The binder covers the edge of a beta strand on its target, along with a neighboring hydrophobic patch, a short helix and loops rich in polar and charged residues. The target is an outer membrane protein beta-barrel domain-containing protein from Chromatiales, and the binder is a 65-residue minibinder.

Target sequence: MKMKVALTTLALTAAFTATVPAGEFIPAAGFGSQYGDLGGKFIYRENNMALYVGVGVNAAAVGVHLAPSAASSHVFGAQYASESDVFNADSLLLATYDYHISGFSGRGWTVGGGLGTAEHQNGRREGDNKTVAVLNIGYKF

Starting binder sequence: EQYIFSFGFIYIIYDDKKNKIEIYIFLGGGIWLVISIDLNDPDKTDTMELDKKELKKYAEEFEDN

Here is the predicted structure of the unmutated complex.
Amino acid sequence: MKMKVALTTLALTAAFTATVPAGEFIPAAGFGSQYGDLGGKFIYRENNMALYVGVGVNAAAVGVHLAPSAASSHVFGAQYASESDVFNADSLLLATYDYHISGFSGRGWTVGGGLGTAEHQNGRREGDNKTVAVLNIGYKF
Amino acid sequence: EQYIFSFGFIYIIYDDKKNKIEIYIFLGGGIWLVISIDLNDPDKTDTMELDKKELKKYAEEFEDN
């Protein structure tokens, strides 16, 4: 079942890429919250902007990347992640910065992080803040 | 207030109200290593291995206390 779902997802993504103008689909893998702690990230990039979904062993994430230009190695963004039970929180909301060694439009290694907050799981302690910093390392294929 | 650092499957939490540091490391197979350090009394450092249910209960109890 998991293998059939993965193959179906890959085939649908490939067919979608072949028929969709302008944008580029970029698979990536890595370590950190963008990758669900350890896993994959699937990026749809159009020029200097991108959307992504990360799925890994402990979590999932969605987010956006925004670079000054497609050639820039400096990539800014925002990330929303589903939460593991570790911090007793429902979600993370992070501002992100990533350095893409070969540029935003290129492939290869990326290193970055994020800063933001976690929302309390049940709202019982409104006003209690959870400040979160994350570090990510990945590879765009 | 809690300050959380996440690096992959490693989470470090500093709780300034309790003056405690907690380290969470995913070991695989649904098991987490938890190290709880009381900075006011380091002799009370606890180390435990928790599954997902135990981890959730532990995190709730830690936050409630």
């Amino acid at each position: 079942m998991k293998m059939k779902v993965a193959l179906t997802t890959l085939a649908l993504t490939a067919a979608f890429t072949a028929t969709v103008p302008a944008g580029e689909f970029i698979p990536a893998a890595g370590f950190g919250s963008q990758y669900g702690d350890l896993g994959g990230k699937f990026i749809y990039r159009e020029n200097n902007m991108a959307l992504y979904v990360g799925v890994g062993v402990n979590a999932a994430a969605v987010g956006v990347h925004l670079a000054p230009s497609a050639a820039s190695s400096h990539v800014f963004g925002a990330q929303y992640a589903s939460e593991s039970d570790v911090f007793n929180a429902d979600s993370l909301l992070l501002a992100t910065y990533d350095y893409h060694i070969s540029g935003f439009s290129g492939r290869g290694w990326t290193v970055g992080g994020g800063l933001g907050t976690a929302e309390h799981q049940n709202g019982r302690r409104e006003g209690d803040n959870k400040t979160v910093a994350v570090l990510n390392i990945g590879y765009k294929f | 207030e809690q300050y959380i650092f996440s690096f992959g499957f490693i989470y470090i939490i500093y709780d300034d109200k309790k003056n405690k540091i907690e380290i969470y490391i995913f070991l695989g197979g649904g098991i987490w290593l938890v190290i709880s350090i009381d900075l006011n009394d380091p002799d009370k450092t606890d180390t435990m291995e928790l599954d997902k249910k135990e981890l959730k209960k532990y995190a709730e109890e830690f936050e409630d206390n």

At the start, the binder's first strand pairs, backbone to backbone, with target Asn129, Thr131, Ala133 and Leu135. All mutations below are in the binder. The structures and the effects of the mutations come from computation, not from experiment.

Problem: What do Glu1Leu, at the N-terminus, and Glu63Ser, in the helix, do to the starting design?

Solution: The variant ranks far lower, with no reliable placement on the target. It gives up Glu1's hydrogen bond to target Thr131, plus Glu63's hydrogen bonds to target Asn88 and His120 and salt bridge to Lys130. Either loss could matter.

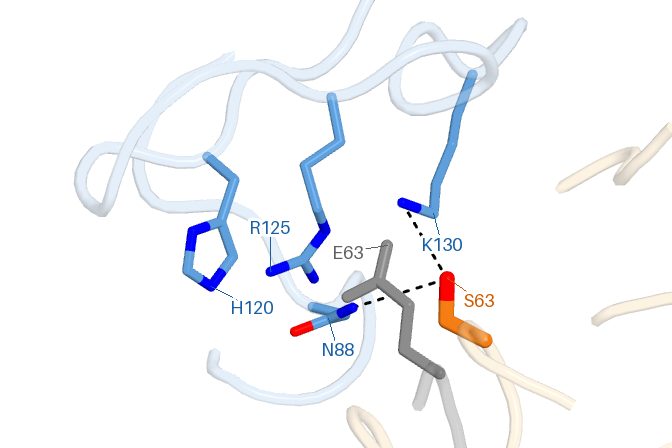
Glu63Ser is shown with the old side chain gray, the new one orange, and target Asn88, His120, Arg125 and Lys130 blue. Each close-up shows one of several predicted models, with close polar atoms joined by dashes; some don't hold up in repeat predictions, and the text doesn't count them.

Problem: How do Tyr3Ile, Lys17Arg and Glu60Lys fare together?

Solution: They are predicted to be tolerated, without gain, so the starting design stays. Ile3 only grazes target Thr131, where tyrosine packs. Arg17 preserves the salt bridge to target Asp128 but lies near the like charge of target Arg125. Position 60 hardly reaches target Asn88 with either side chain.

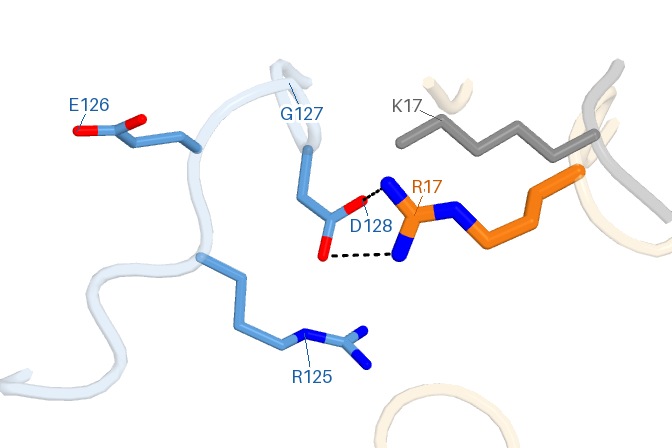
Lys17Arg is shown with target Arg125 through Asp128.

Problem: What follows from Ile4Val, Gly8Lys and Phe26Leu?

Solution: The combination is expected to hurt badly. Ile4, on the first strand, rests against target Phe87, Lys130 and Val132, while Gly8 and Phe26 make only glancing contact. Valine may underfill its site or lysine may crowd the loop, but the modelled complex is too uncertain to tell.

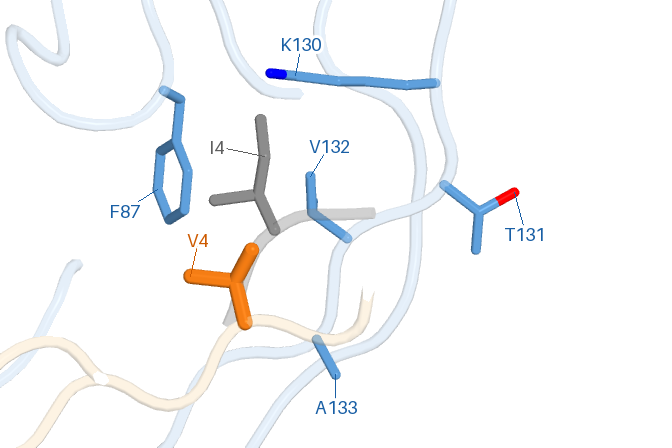
Ile4Val appears beside target Phe87, Lys130 and Val132.

Problem: What about Glu63Asp alone?

Solution: It ranks higher and becomes the best design so far. The shorter acid retains the hydrogen bond to target Asn88 and the salt bridge to Lys130, though it loses His120. Elsewhere, binder Tyr11 gains packing against target Asp37. Aspartate may hold the useful charge in place with less flexibility.

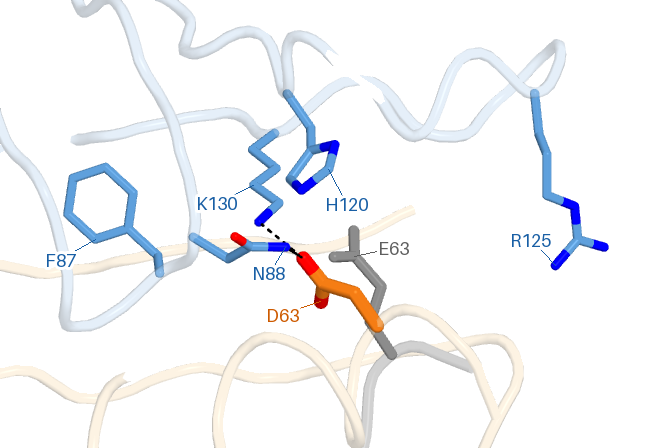
Glu63Asp is drawn with target Asn88, His120 and Lys130.

Problem: With Asp63 carried forward, what do Gly8Asn and Tyr24Ile do?

Solution: They are predicted to destabilize the complex severely, leaving no dependable binding arrangement. Gly8 sits in a loop skimming target Phe31, Gly32 and Asp37, and Tyr24, on the third strand, leans on target Val86. The loop may need glycine's backbone freedom, or Val86 may favor an aromatic partner.

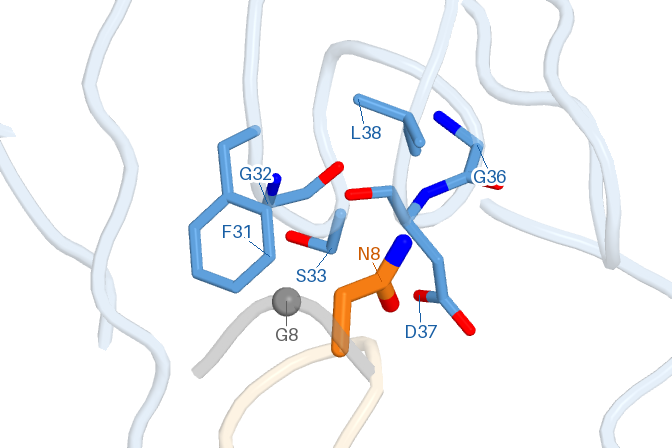
Gly8Asn, overlaid on the earlier design's pose, is shown near target Phe31, Gly32 and Asp37.

Problem: Where does a variant with Tyr3His, Phe9Trp and Asp63Ser rank?

Solution: Far lower, and its position on the target is unresolved. The mutations alter side chains that pack against target Thr131 and Phe31 and remove the charge paired with target Lys130. Serine at 63 again accompanies a large drop, but again with other changes.

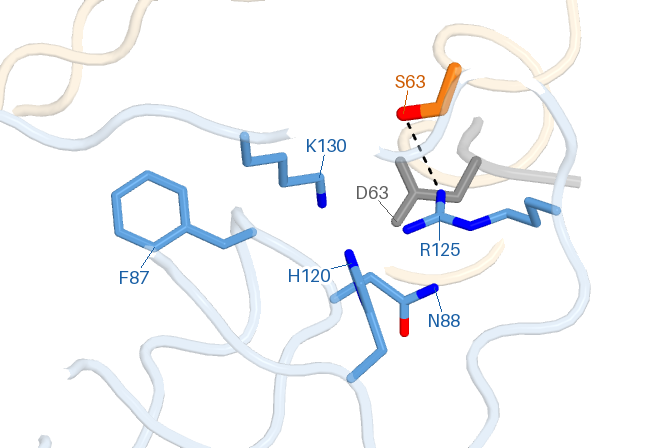
Asp63Ser is shown among target Asn88, His120 and Lys130.

Problem: What is the effect of Phe26Tyr with Trp32Lys?

Solution: This pair is predicted to be very damaging, and no trustworthy complex emerges. Phe26 only brushes target Val57 and Asn58, whereas Trp32, on the fourth strand, covers target Asn58 and Val86. A flexible, charged lysine is plausibly a poor substitute for that broad ring.

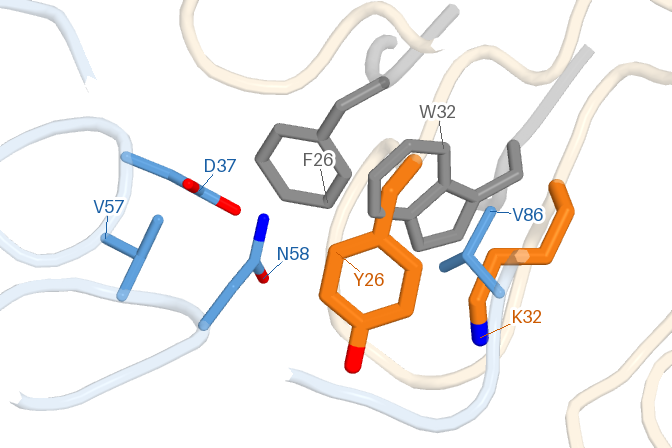
Phe26Tyr and Trp32Lys appear with target Val57, Asn58 and Val86.

Problem: Does the charge reversal Glu60Lys matter on its own?

Solution: The ranking is essentially unchanged, and the mutation is not kept. Packing between this helix position and target Asn88 fades, while binder Phe26 settles against target Asn58. Neither charge at 60 forms a salt bridge with the target, which may explain the indifference.

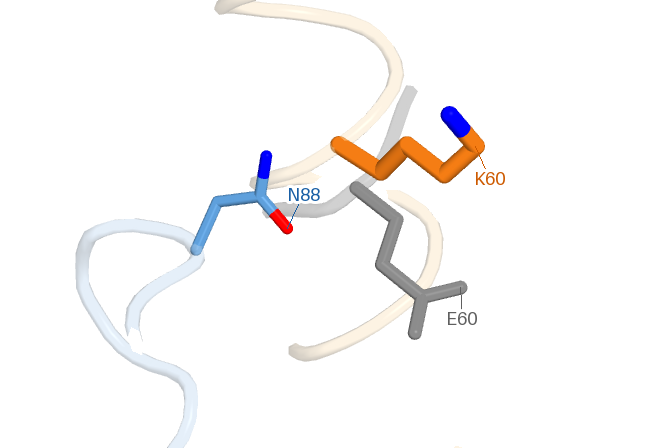
Glu60Lys is drawn next to target Asn88.

Problem: How does the design respond to Glu1Asp and Tyr11Lys?

Solution: The pair is expected to help, and both are carried forward. Asp1 hydrogen-bonds to the backbone of target Asn129, a residue Glu1 only grazes. On the second strand, Lys11 replaces tyrosine's hydrogen bond to target Asp37 with salt bridges to Asp37 and Glu83, still lying against Val86 and Phe87. A positive tip on a hydrocarbon stem seems to suit this mixed surface, though either mutation could supply the gain.

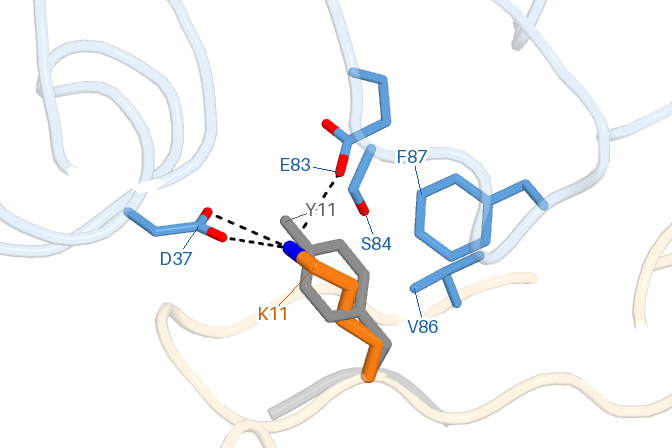
Tyr11Lys is shown with target Asp37, Glu83, Val86 and Phe87.

Problem: What does Ile4Leu do?

Solution: It is predicted to be neutral and is not adopted. Leucine keeps the strand pairing and the packing against target Phe87, Lys130 and Val132, adding contact with Thr131. The site apparently accepts either isomer.

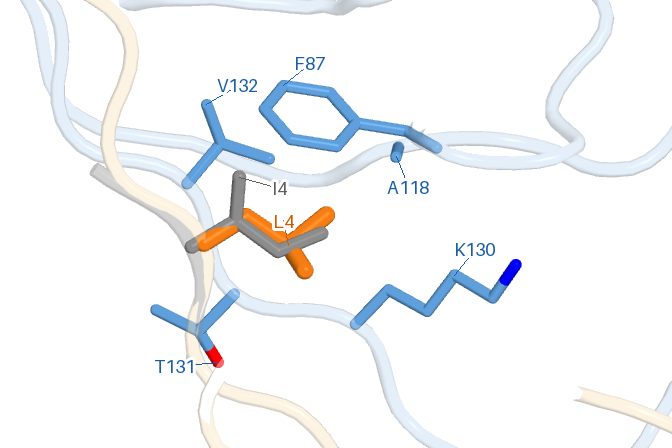
Ile4Leu appears among target Phe87, Lys130, Thr131 and Val132.

Problem: And if Ile4Leu comes with Ile13Gln?

Solution: This variant ranks higher and is now the best design so far. Since Leu4 alone changes little, Gln13 appears to make the difference, at least alongside leucine. It lies against target Phe87 just as Ile13 does, so its own contacts do not explain why. Farther away, binder Phe9 gains packing with target Asp37 and Val57.

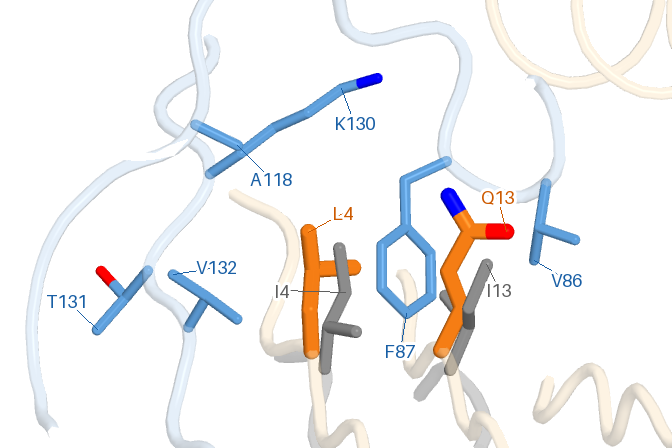
Ile4Leu and Ile13Gln are drawn with target Val86, Phe87, Lys130 and Val132.

Problem: What comes of Gly8His, Lys18Glu and Glu60Val?

Solution: They are expected to hurt greatly, and the binder finds no convincing fit. Glu18 should relieve Lys18's repulsion from target Arg125, and Glu60 has little contact to lose. Suspicion therefore falls on histidine crowding the loop near target Phe31 and Asp37, although it is not tested alone.

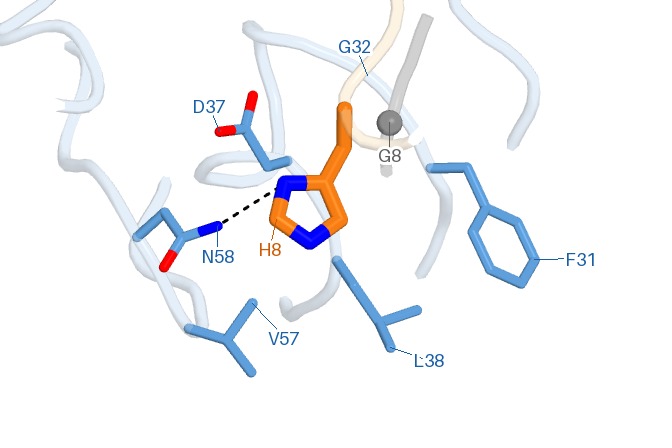
Gly8His is shown beside target Phe31, Gly32 and Asp37.

Problem: How do Asp1Glu, Phe26Leu and Lys52Asn compare with the best design so far?

Solution: The variant ranks far lower, with its docking left uncertain. Asp1 hydrogen-bonds to target Asp128 and Asn129, Phe26 rests on target Asn58, and Lys52 scarcely meets target Asp85. A longer terminal acid or the missing ring could contribute.

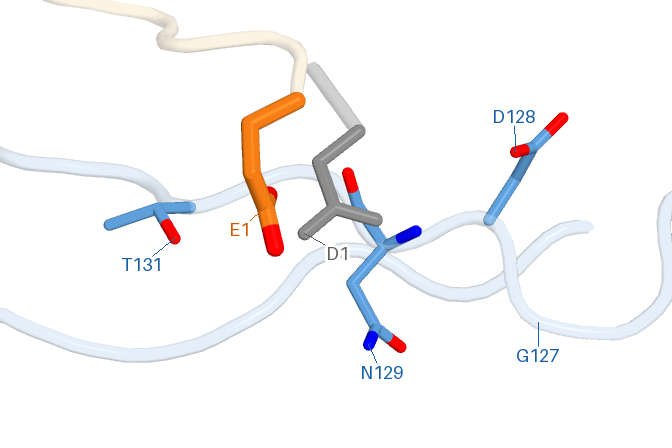
Asp1Glu appears with target Asp128, Asn129 and Thr131.

Problem: What happens with Phe26Ile alone?

Solution: It is predicted to destabilize the complex, so Phe26 stays. Isoleucine on this third strand hardly reaches target Asn58. Binder Trp32 picks up contact there, but binder Phe9 loses its packing with target Asp37 and Val57. A flat ring seems to fill this region better than a short, branched chain.

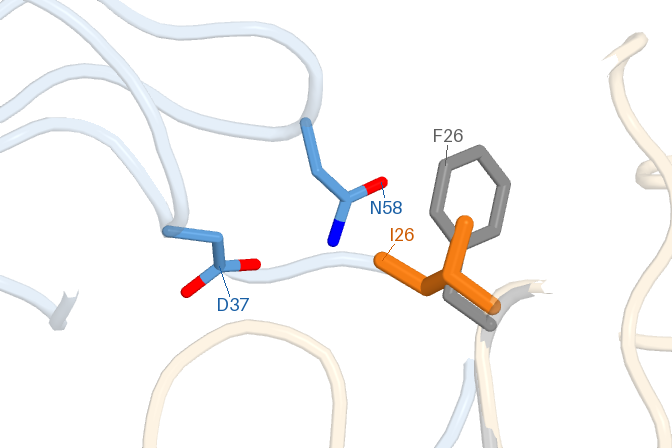
Phe26Ile is drawn with target Asp37 and Asn58.

Problem: How does Ile12Arg, on the second strand, fare?

Solution: This mutation is predicted to be highly damaging, with no credible bound arrangement. Ile12 only brushes target Phe87, so lost contact does not explain the result. Arginine may instead disturb the binder's own hydrophobic packing.

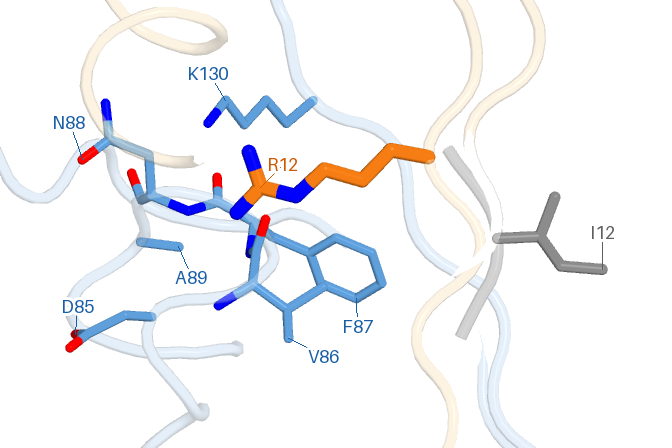
Ile12Arg, overlaid on the earlier design's pose, is shown near target Val86, Phe87 and Asn88.

Problem: What results from Asp1Glu, Phe7Glu and Glu60Arg?

Solution: A much lower rank, and no well-defined complex. Phe7, on the first strand, lies against target Phe31, Leu135, Asn136 and Ile137. Placing a carboxylate on that largely hydrophobic patch is a likely cost, though it cannot be separated from the changes at the terminus and in the helix.

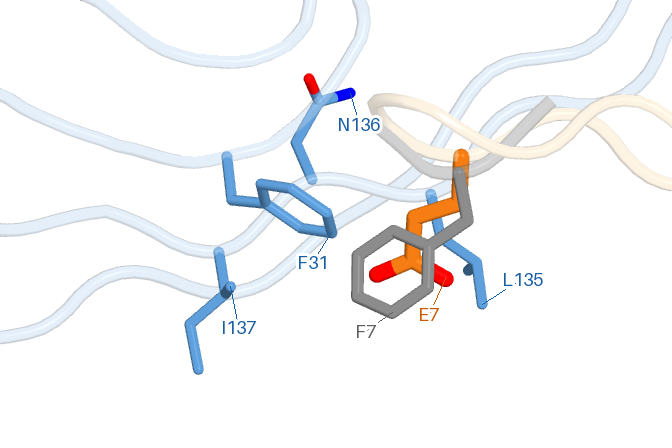
Phe7Glu, overlaid on the earlier design's pose, appears with target Phe31, Leu135, Asn136 and Ile137.

Problem: What do Lys11His, Tyr24Phe and Phe26Tyr do together?

Solution: They are predicted to be advantageous and are kept. His11 trades lysine's salt bridges for a hydrogen bond to target Asp37 and stays against Phe87. The rings at 24 and 26 still cover target Val86 and Asn58, respectively. Meanwhile, binder Gln13 exchanges packing on target Phe87 for a hydrogen bond to Lys130, and binder Gln2 gains contact with target Arg125. The benefit may lie in these small adjustments, with no single mutation clearly responsible.

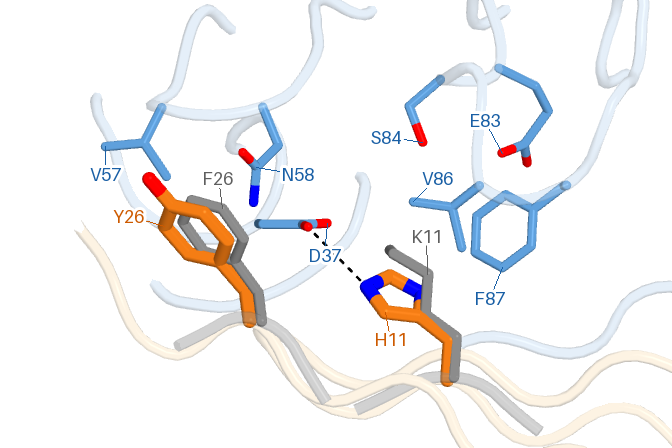
Lys11His and Phe26Tyr are shown with target Asp37, Asn58, Glu83 and Phe87.

That variant is the best design overall, ranking far higher than the start, with a confidently predicted interface. It carries Glu1Asp, Ile4Leu, Tyr11His, Ile13Gln, Tyr24Phe, Phe26Tyr and Glu63Asp.

Final binder sequence: DQYLFSFGFIHIQYDDKKNKIEIFIYLGGGIWLVISIDLNDPDKTDTMELDKKELKKYAEEFDDN

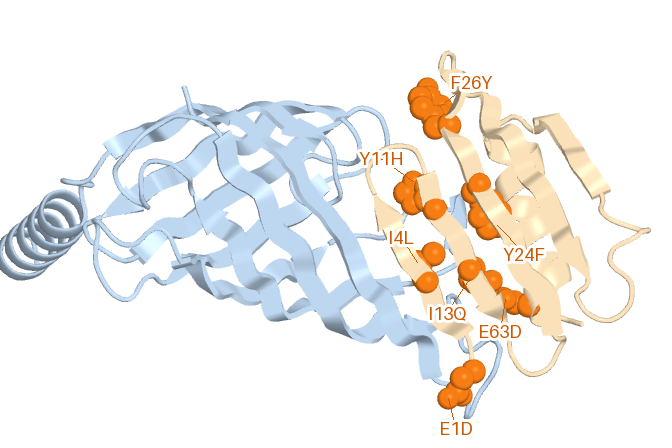
The whole final complex shows the target in pale blue and the binder in pale orange, with side chains that differ from the start as orange spheres.

The predictions favor a binder whose first strand pairs with target Asn129 through Leu135 and supports that pairing with hydrophobic side chains. Leucine or isoleucine at binder position 4 meets target Phe87 and Val132, while phenylalanines at 5, 7 and 9 cover the patch around target Phe31 and Leu135. Aromatic rings at binder positions 24, 26 and 32 suit target Val86 and Asn58, with the most direct evidence at 26.

Around this core, the favored binder residues are polar: aspartate at 1 for target Asn129, histidine or lysine at 11 for target Asp37, glutamine at 13 for target Lys130, and aspartate at 63 for target Asn88. Position 60 accepts either glutamate or lysine. The predictions argue directly against arginine at 12 and isoleucine at 26. Less certainly, because these changes come only in combinations, they also discourage replacing binder Gly8, putting a charge at 7 or 32, and removing the acid at 63.